# Nanobody design against a DUF6894 domain protein

The target was a DUF6894 domain-containing protein from Rubellimicrobium rubrum.

Target sequence: MPRYFFNIEDDRHLSDQVGVVLPDLEAARVTAVATSGAIIKDHAKRFWPDPNWKMRVTDEQGSIVCDLSFTGTVGAS

Starting nanobody, numbered sequentially along the chain: QVQLQESGGGLVQPGGSLRLSCAASGLTADAPEMSWYRQAPGKERELVATTFSSGTLRQYADSVKGRFTISRDNAKNTVSLQMNSLKPEDTAVYYCNLELEDDDGLDYYWGQGTQVTVSS

Backbone model:
Amino acid sequence: MPRYFFNIEDDRHLSDQVGVVLPDLEAARVTAVATSGAIIKDHAKRFWPDPNWKMRVTDEQGSIVCDLSFTGTVGAS
Amino acid sequence: QVQLQESGGGLVQPGGSLRLSCAASGLTADAPEMSWYRQAPGKERELVATTFSSGTLRQYADSVKGRFTISRDNAKNTVSLQMNSLKPEDTAVYYCNLELEDDDGLDYYWGQGTQVTVSS
Repeated sequence: MPRYFFNIEDDRHLSDQVGVVLPDLEAARVTAVATSGAIIKDHAKRFWPDPNWKMRVTDEQGSIVCDLSFTGTVGAS
Repeated sequence: QVQLQESGGGLVQPGGSLRLSCAASGLTADAPEMSWYRQAPGKERELVATTFSSGTLRQYADSVKGRFTISRDNAKNTVSLQMNSLKPEDTAVYYCNLELEDDDGLDYYWGQGTQVTVSS
């Protein structure tokens, strides 16, 4: 089964060096949505100082499987 | 009270290995994120590796890519950092960190630190 790498792209400049083995591209994309949602939920109060959260999923060849972004803006006071 | 205790630091020659461990106590739930930071003399504390309670994702700084492995045991509330192919620039105090979110905000908890020295 293919291996996919889930990279959280933020100011911390970290990368996934282990990856996750999943059946196919569709499974990887569903996993990306579920995982990003759980992380964003768990870090809700950290979101607003930098309201841009991104994840890039790649395969073993480095090809992009999906890009996810979650952004917010605050209204004028 | 949440408390973190690091262990496993020491003096090692370049190319050597060390395994750091961090035990968390006083937790009432799994921490969403547990991480290792390090701080070299005269430098700011930097994030080295992190894990998330959701899923198996692990994230690493580029400076440790391929050399360090973070692992997490939720049942024991421990996080470990396996450090291989150590270099003098890895010399630092290594800190365990965990993040908890409660009704009042986001709380960060830090350990005391464990010294890692890579020198011939």

All structures were generated by a model, and the effects on binding were predicted by scoring those interfaces, not measured.

## CDR3 and CDR2

The first design mutated tyrosine 108 to tryptophan in the binder's CDR3, and it ranked about level with the starting nanobody. The model had been unable to place the starting nanobody on the target with confidence, and the larger ring found no consistent partner there. The starting sequence remained the baseline.

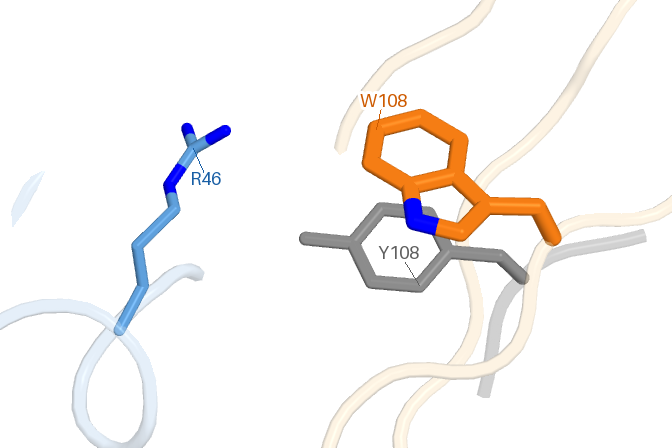
Tyrosine 108 to tryptophan near target Arg46, with the old side chain in gray, the new one in orange and the target in blue. Throughout, dashed lines are the polar contacts of just the one model drawn; the description keeps to bonds found in a majority of the models.

Three CDR3 mutations came next: glutamate 101 to aspartate, aspartate 102 to asparagine and leucine 106 to tyrosine. Together they were expected to enhance affinity. A defined binding mode appeared, in which Asp101 formed a salt bridge with target Lys45 and Asn102 made a backbone hydrogen bond to it. Tyr106 lay against target Lys45 and Arg46 and hydrogen-bonded to the Lys45 backbone. Tyrosine suits such a site because its ring can rest on long basic side chains while its hydroxyl reaches a polar partner. No single mutation could be credited, and all three entered the baseline.

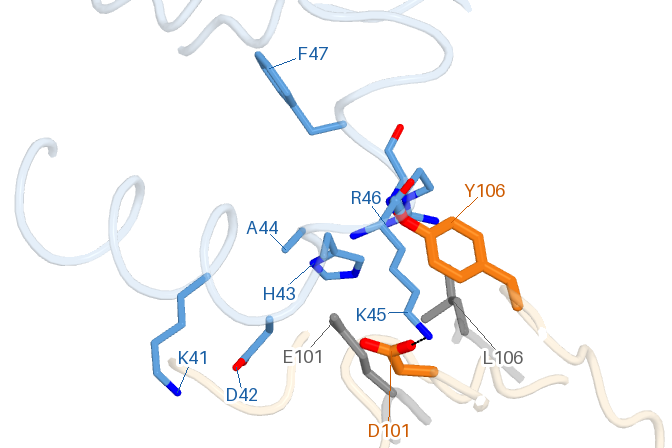
Leucine 106 to tyrosine and glutamate 101 to aspartate, beside target residues Lys41 to Phe47.

Changing arginine 58 to lysine and glutamine 59 to serine in CDR2, along with glutamate 99 to proline in CDR3, gave a design that ranked far worse. In the baseline, Arg58 rested on target Val18, Gln59 hydrogen-bonded to the backbone of target Phe6 and Ile8 and touched Leu14, and Glu99 paired with target Arg46. Afterwards the model could no longer settle on a binding mode. Serine has less reach than glutamine, and proline is uncharged and restricts the backbone, so several causes were plausible. The mutations were discarded.

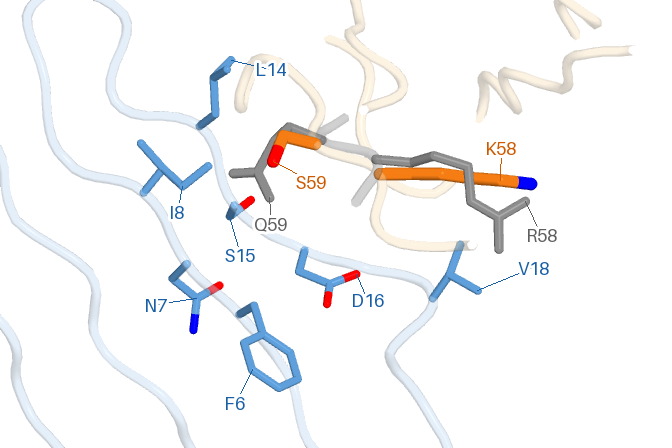
Glutamine 59 to serine and arginine 58 to lysine, with target Phe6, Ile8, Leu14 and Val18 among the residues drawn.

## The CDR2 loop and the target helix

With glycine 55 to valine in CDR2, the nanobody was expected to be a much stronger binder. Glycine had made no lasting contact, whereas valine sat against Thr35 and Ile39 on a target helix. Binder Leu57 also gained contact with target Asp16, while binder Pro32 and Tyr60 lost theirs with target Asp42 and Val18. The likely benefit was that a compact nonpolar side chain covered helix surface that glycine left bare. This design became the baseline.

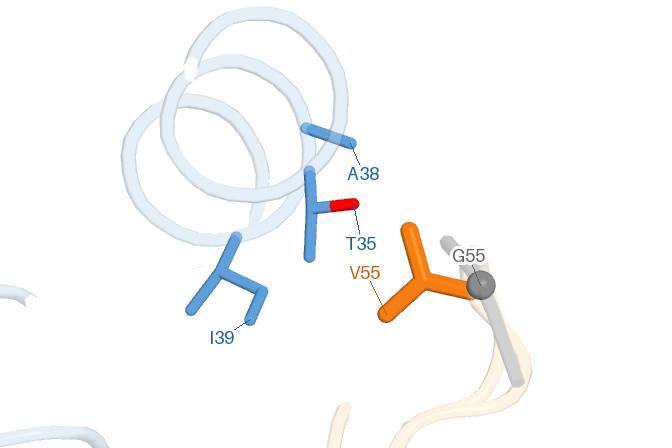
Glycine 55 to valine, facing target Thr35, Ala38 and Ile39.

Mutating phenylalanine 52 to arginine, also in CDR2, was expected to reduce affinity. The ring had touched target Ile8, Ile39 and His43, linking a strand to the helix. Arginine kept only Ile39 and brought its positive charge close to target Arg12. Hydrogen bonds also disappeared between binder Glu33 and target His43, and between binder Gln59 and the target backbone. Lost ring contacts probably mattered, perhaps compounded by repulsion, and Phe52 was kept.

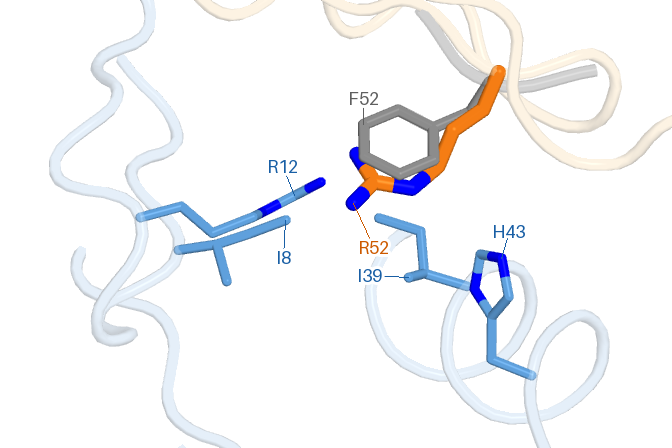
Phenylalanine 52 to arginine, among target Ile8, Arg12, Ile39 and His43.

The design carrying valine 55 to asparagine was inferior by the score. Where valine had fitted against target Thr35 and Ile39, asparagine only grazed these residues and Ala38. The two side chains are similar in size, so the position seemed to need nonpolar surface as well as bulk. Valine stayed.

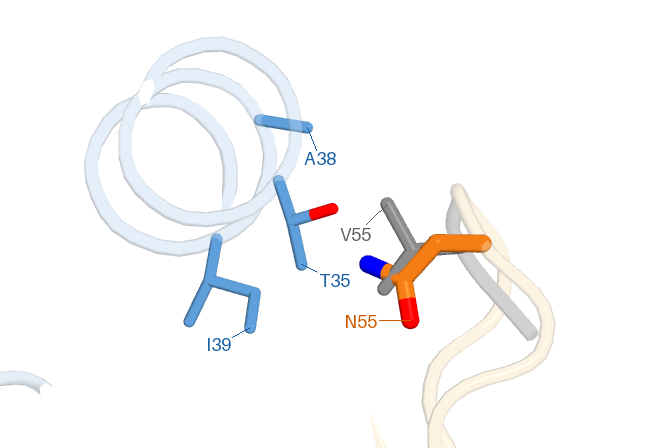
Valine 55 to asparagine, next to target Thr35, Ala38 and Ile39.

## The three loops and the adjoining framework

In CDR3, aspartate 103 to serine was expected to leave affinity essentially unchanged. The aspartate had only brushed target Lys45, and serine had no regular partner, although binder Asp101 gained some contact with that lysine. An acid near a lysine apparently added little when the two hardly met. The baseline did not change.

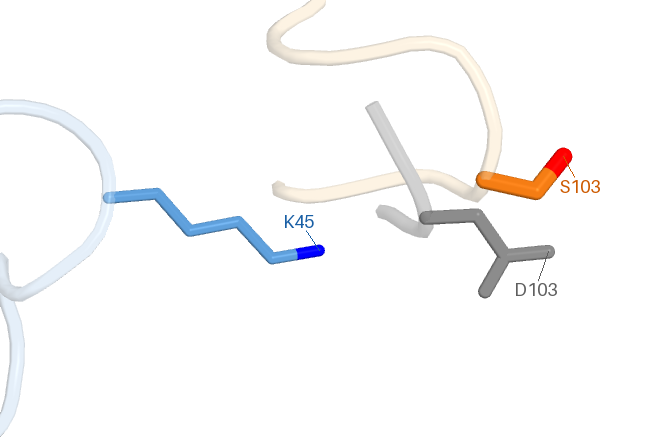
Aspartate 103 to serine, near target Lys45.

A design combining glutamate 33 to isoleucine in CDR1 with threonine 50 to glutamine and leucine 57 to aspartate in CDR2 was expected to be a far weaker binder. Glu33 had formed salt bridges with target Arg12 and Arg46 and a hydrogen bond with His43; isoleucine merely leaned on His43. Leu57 had touched target Phe6, Ile8 and Asp16, whereas aspartate lay against Ile39, a poor setting for a charge.

Gln50 did hydrogen-bond to target Arg12, which threonine had scarcely reached, and binder Thr56 found target Val20, Thr31 and Thr35. However, binder Val55 lost its helix contacts and Ser54 lost its hydrogen bond to target Asp42. The new contacts evidently did not compensate, though the damage could not be assigned to one mutation. None was retained.

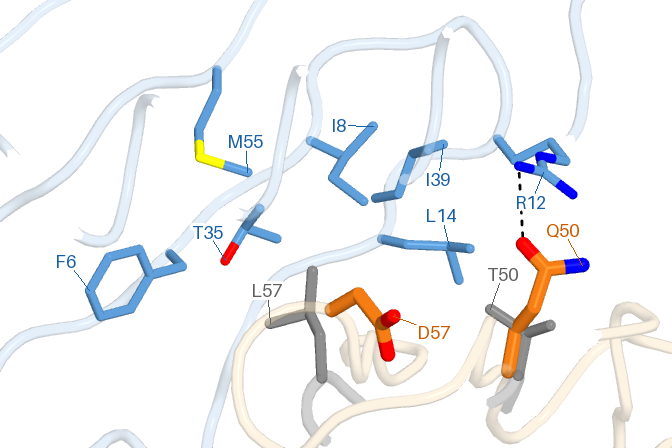
Leucine 57 to aspartate and threonine 50 to glutamine, with nearby target residues including Phe6, Ile8, Arg12 and Ile39.

Phenylalanine 52 to valine, serine 54 to arginine and tyrosine 106 to glutamate, made together, were expected to reduce affinity sharply. Val52 touched target Leu14 and Ile39 but missed Ile8 and His43. Arg54 replaced the hydrogen bond to target Asp42 with no stable contact. Glu106 likewise had no partner, whereas tyrosine had lain along target His43, Lys45 and Arg46 and bonded to the backbone of Asp42, Ala44 and Lys45.

The nanobody shifted, bringing its Asp30 to target Lys41 and close to the like-charged Asp42. Framework Leu47 left target Arg12 and Leu14, and binder Glu33 lost its bond to His43. Charges that looked complementary to the target thus found no partners at positions 54 and 106, and the design was set aside.

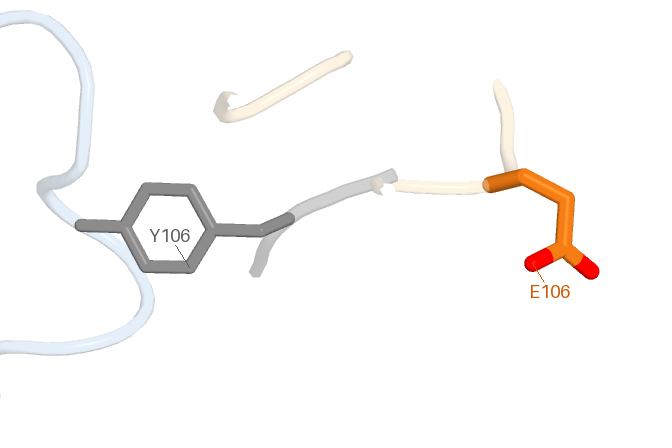
Tyrosine 106 to glutamate, with the old binder laid onto the new pose and no target residue close enough to be drawn.

On its own, phenylalanine 52 to leucine ranked far below the baseline. Leucine held on to target Ile39 but reached neither Ile8 nor His43. Binder Glu33 again lost its hydrogen bond to His43, and binder Leu57 lost contact with target Asp16. Hydrophobicity alone therefore seemed insufficient. Every replacement for Phe52 had given up the same target residues, suggesting that the broad, flat ring was needed to span the site, and it was retained.

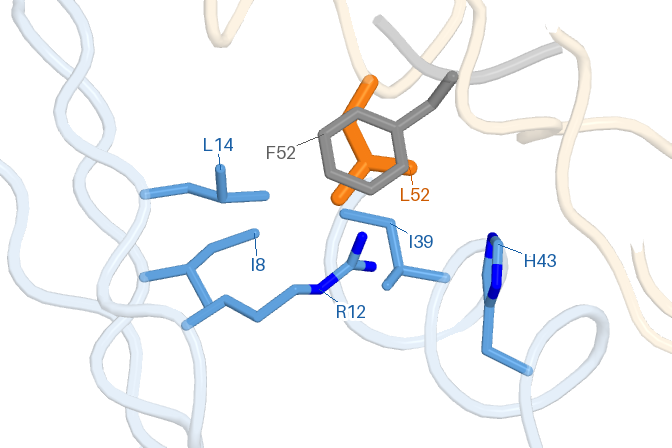
Phenylalanine 52 to leucine, surrounded by target Ile8, Arg12, Leu14, Ile39 and His43.

The CDR2 mutation arginine 58 to glycine was superior by the score, and by a wide margin. Arginine had rested on target Val18, while glycine only skimmed Ser15 and Asp16. Binder Tyr60 regained Val18, and binder Pro32 regained target Asp42. Meanwhile binder Leu57, Gln59 and Lys65 lost contacts with target Ile8, Ser15 and Gln17, respectively. These exchanges did not clearly explain so large a gain, although removing a bulky side chain may have let the neighbouring residues settle better. Gly58 joined the baseline.

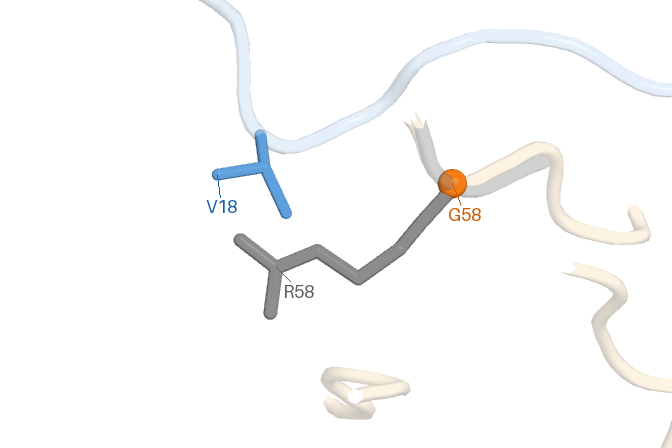
Arginine 58 to glycine, beside target Val18.

## Around target Asp42 and Lys45

No clear change in predicted affinity followed from aspartate 101 to serine in CDR3. The salt bridge to target Lys45 gave way to a glancing contact, while binder Gly105 gained a backbone hydrogen bond to Lys45 and binder Pro32 reached target His43. Either the salt bridge was worth little or the new contacts offset its loss. Asp101 remained in the baseline.

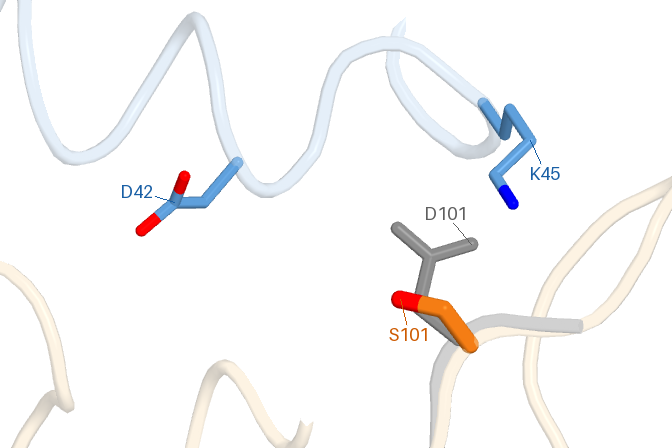
Aspartate 101 to serine, near target Asp42 and Lys45.

Reversing that charge, with aspartate 101 to arginine, also ranked about the same as the baseline. Arginine exchanged target Lys45 for Asp42, lying against it and forming both a salt bridge and a hydrogen bond to its backbone. Binder Asp103 gained a backbone hydrogen bond to Lys45, while binder Asp30 came close to the like-charged Asp42. With acidic, neutral and basic residues performing alike, position 101 appeared tolerant. The mutation was not adopted.

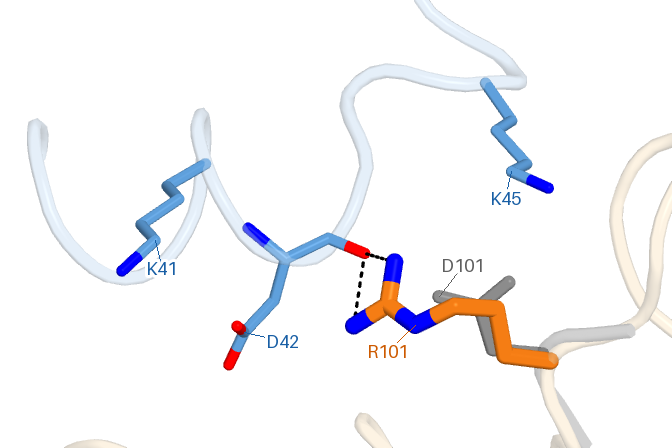
Aspartate 101 to arginine, with target Lys41, Asp42 and Lys45.

In CDR1, proline 32 to arginine was neither superior nor inferior by the score. Proline had simply touched target Asp42. Arginine added a salt bridge to it, a hydrogen bond to its backbone and contact with His43, but binder Glu33 lost its own hydrogen bond to His43. That loss, together with the cost of ordering and desolvating a long charged side chain, may have cancelled the gains. Proline was kept.

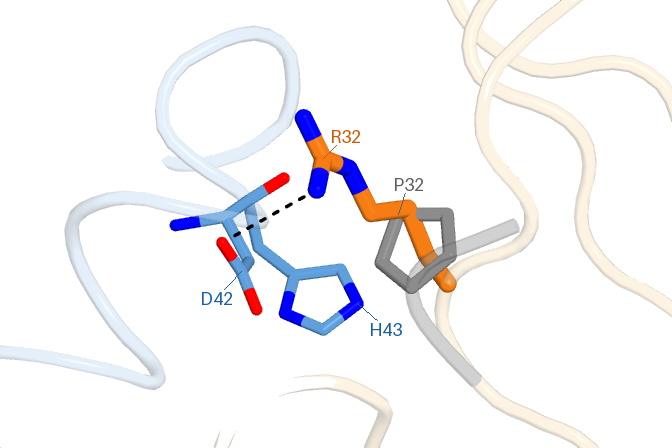
Proline 32 to arginine, beside target Asp42 and His43.

## CDR2 and the target strand

Leucine 57 to isoleucine was expected to give a binder of similar strength. Both side chains touched target Phe6, but isoleucine traded Asp16 for Thr35, and binder Thr69 gained contact with target Val18. The site seemed to accept either shape of aliphatic side chain, and the baseline kept leucine.

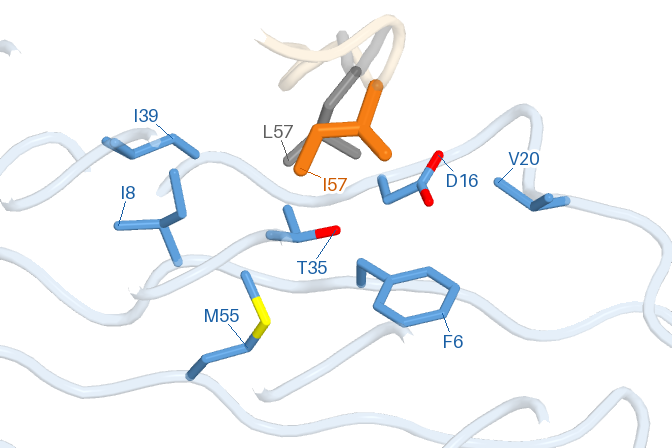
Leucine 57 to isoleucine, with target Phe6, Asp16 and Thr35 among the residues drawn.

Made alone, glutamine 59 to serine was expected to reduce affinity greatly. Glutamine had hydrogen-bonded to the backbone of target Phe6 and Ile8 and lain against Ile8 and Leu14. Serine kept only the Leu14 contact, although binder Leu57 regained Ile8. A glutamine amide can both donate and accept hydrogen bonds along a strand edge, and serine was probably too short to substitute. This mutation may also have contributed to the earlier loss of the binding mode, when it accompanied Lys58 and Pro99. Gln59 stayed.

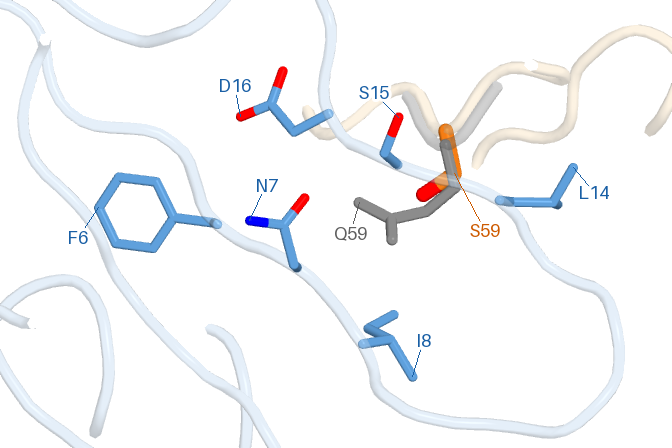
Glutamine 59 to serine, alongside target Phe6, Asn7, Ile8 and Leu14.

## What the target wants from a binder

The best design carried Val55, Gly58, Asp101, Asn102 and Tyr106. It ranked far better than the starting nanobody, and its interface was modelled with confidence.

Final sequence: QVQLQESGGGLVQPGGSLRLSCAASGLTADAPEMSWYRQAPGKERELVATTFSSVTLGQYADSVKGRFTISRDNAKNTVSLQMNSLKPEDTAVYYCNLELDNDDGYDYYWGQGTQVTVSS

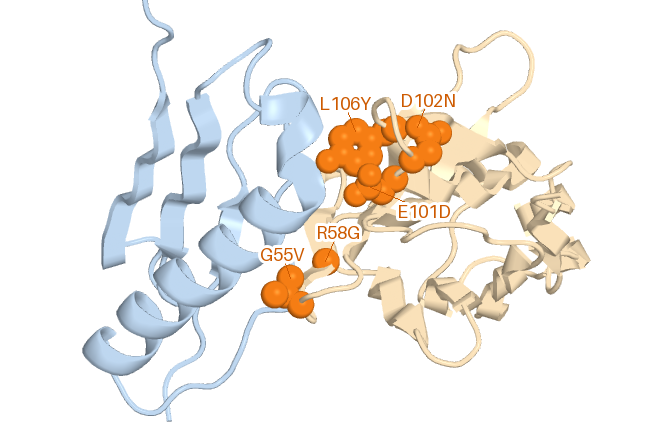
The final complex, with the target in pale blue, the binder in pale orange and the side chains that differ from the start as orange spheres.

The clearest preferences in the predictions lay in CDR2. They favored an aromatic ring at 52 spanning target Ile8, Ile39 and His43, and a compact nonpolar residue at 55 against Thr35 and Ile39. They also favored glycine over arginine at 58, and glutamine at 59 to reach the target's strand backbone. Leucine and isoleucine served equally at 57. Nearby, binder Tyr60, Ala61 and Gly66 hydrogen-bonded to the target loop at Ser15 and Gln17.

On the polar side, the favored design placed Glu33 against target Arg12, His43 and Arg46, Glu99 against His43 and Arg46, and Ser54 against Asp42. Asn102 bonded to target Lys45, and Tyr106 lay along the end of the helix. These binder residues were only ever changed in groups, so their individual importance was less certain.

The predictions argued against replacing the ring at 52, putting a polar amide at 55 or shortening Gln59. They gave no clear reward for new salt bridges from positions 32 or 101, or for removing the charge at 103. Overall, they favored close nonpolar fit and hydrogen bonds to the target backbone over additional charge pairs.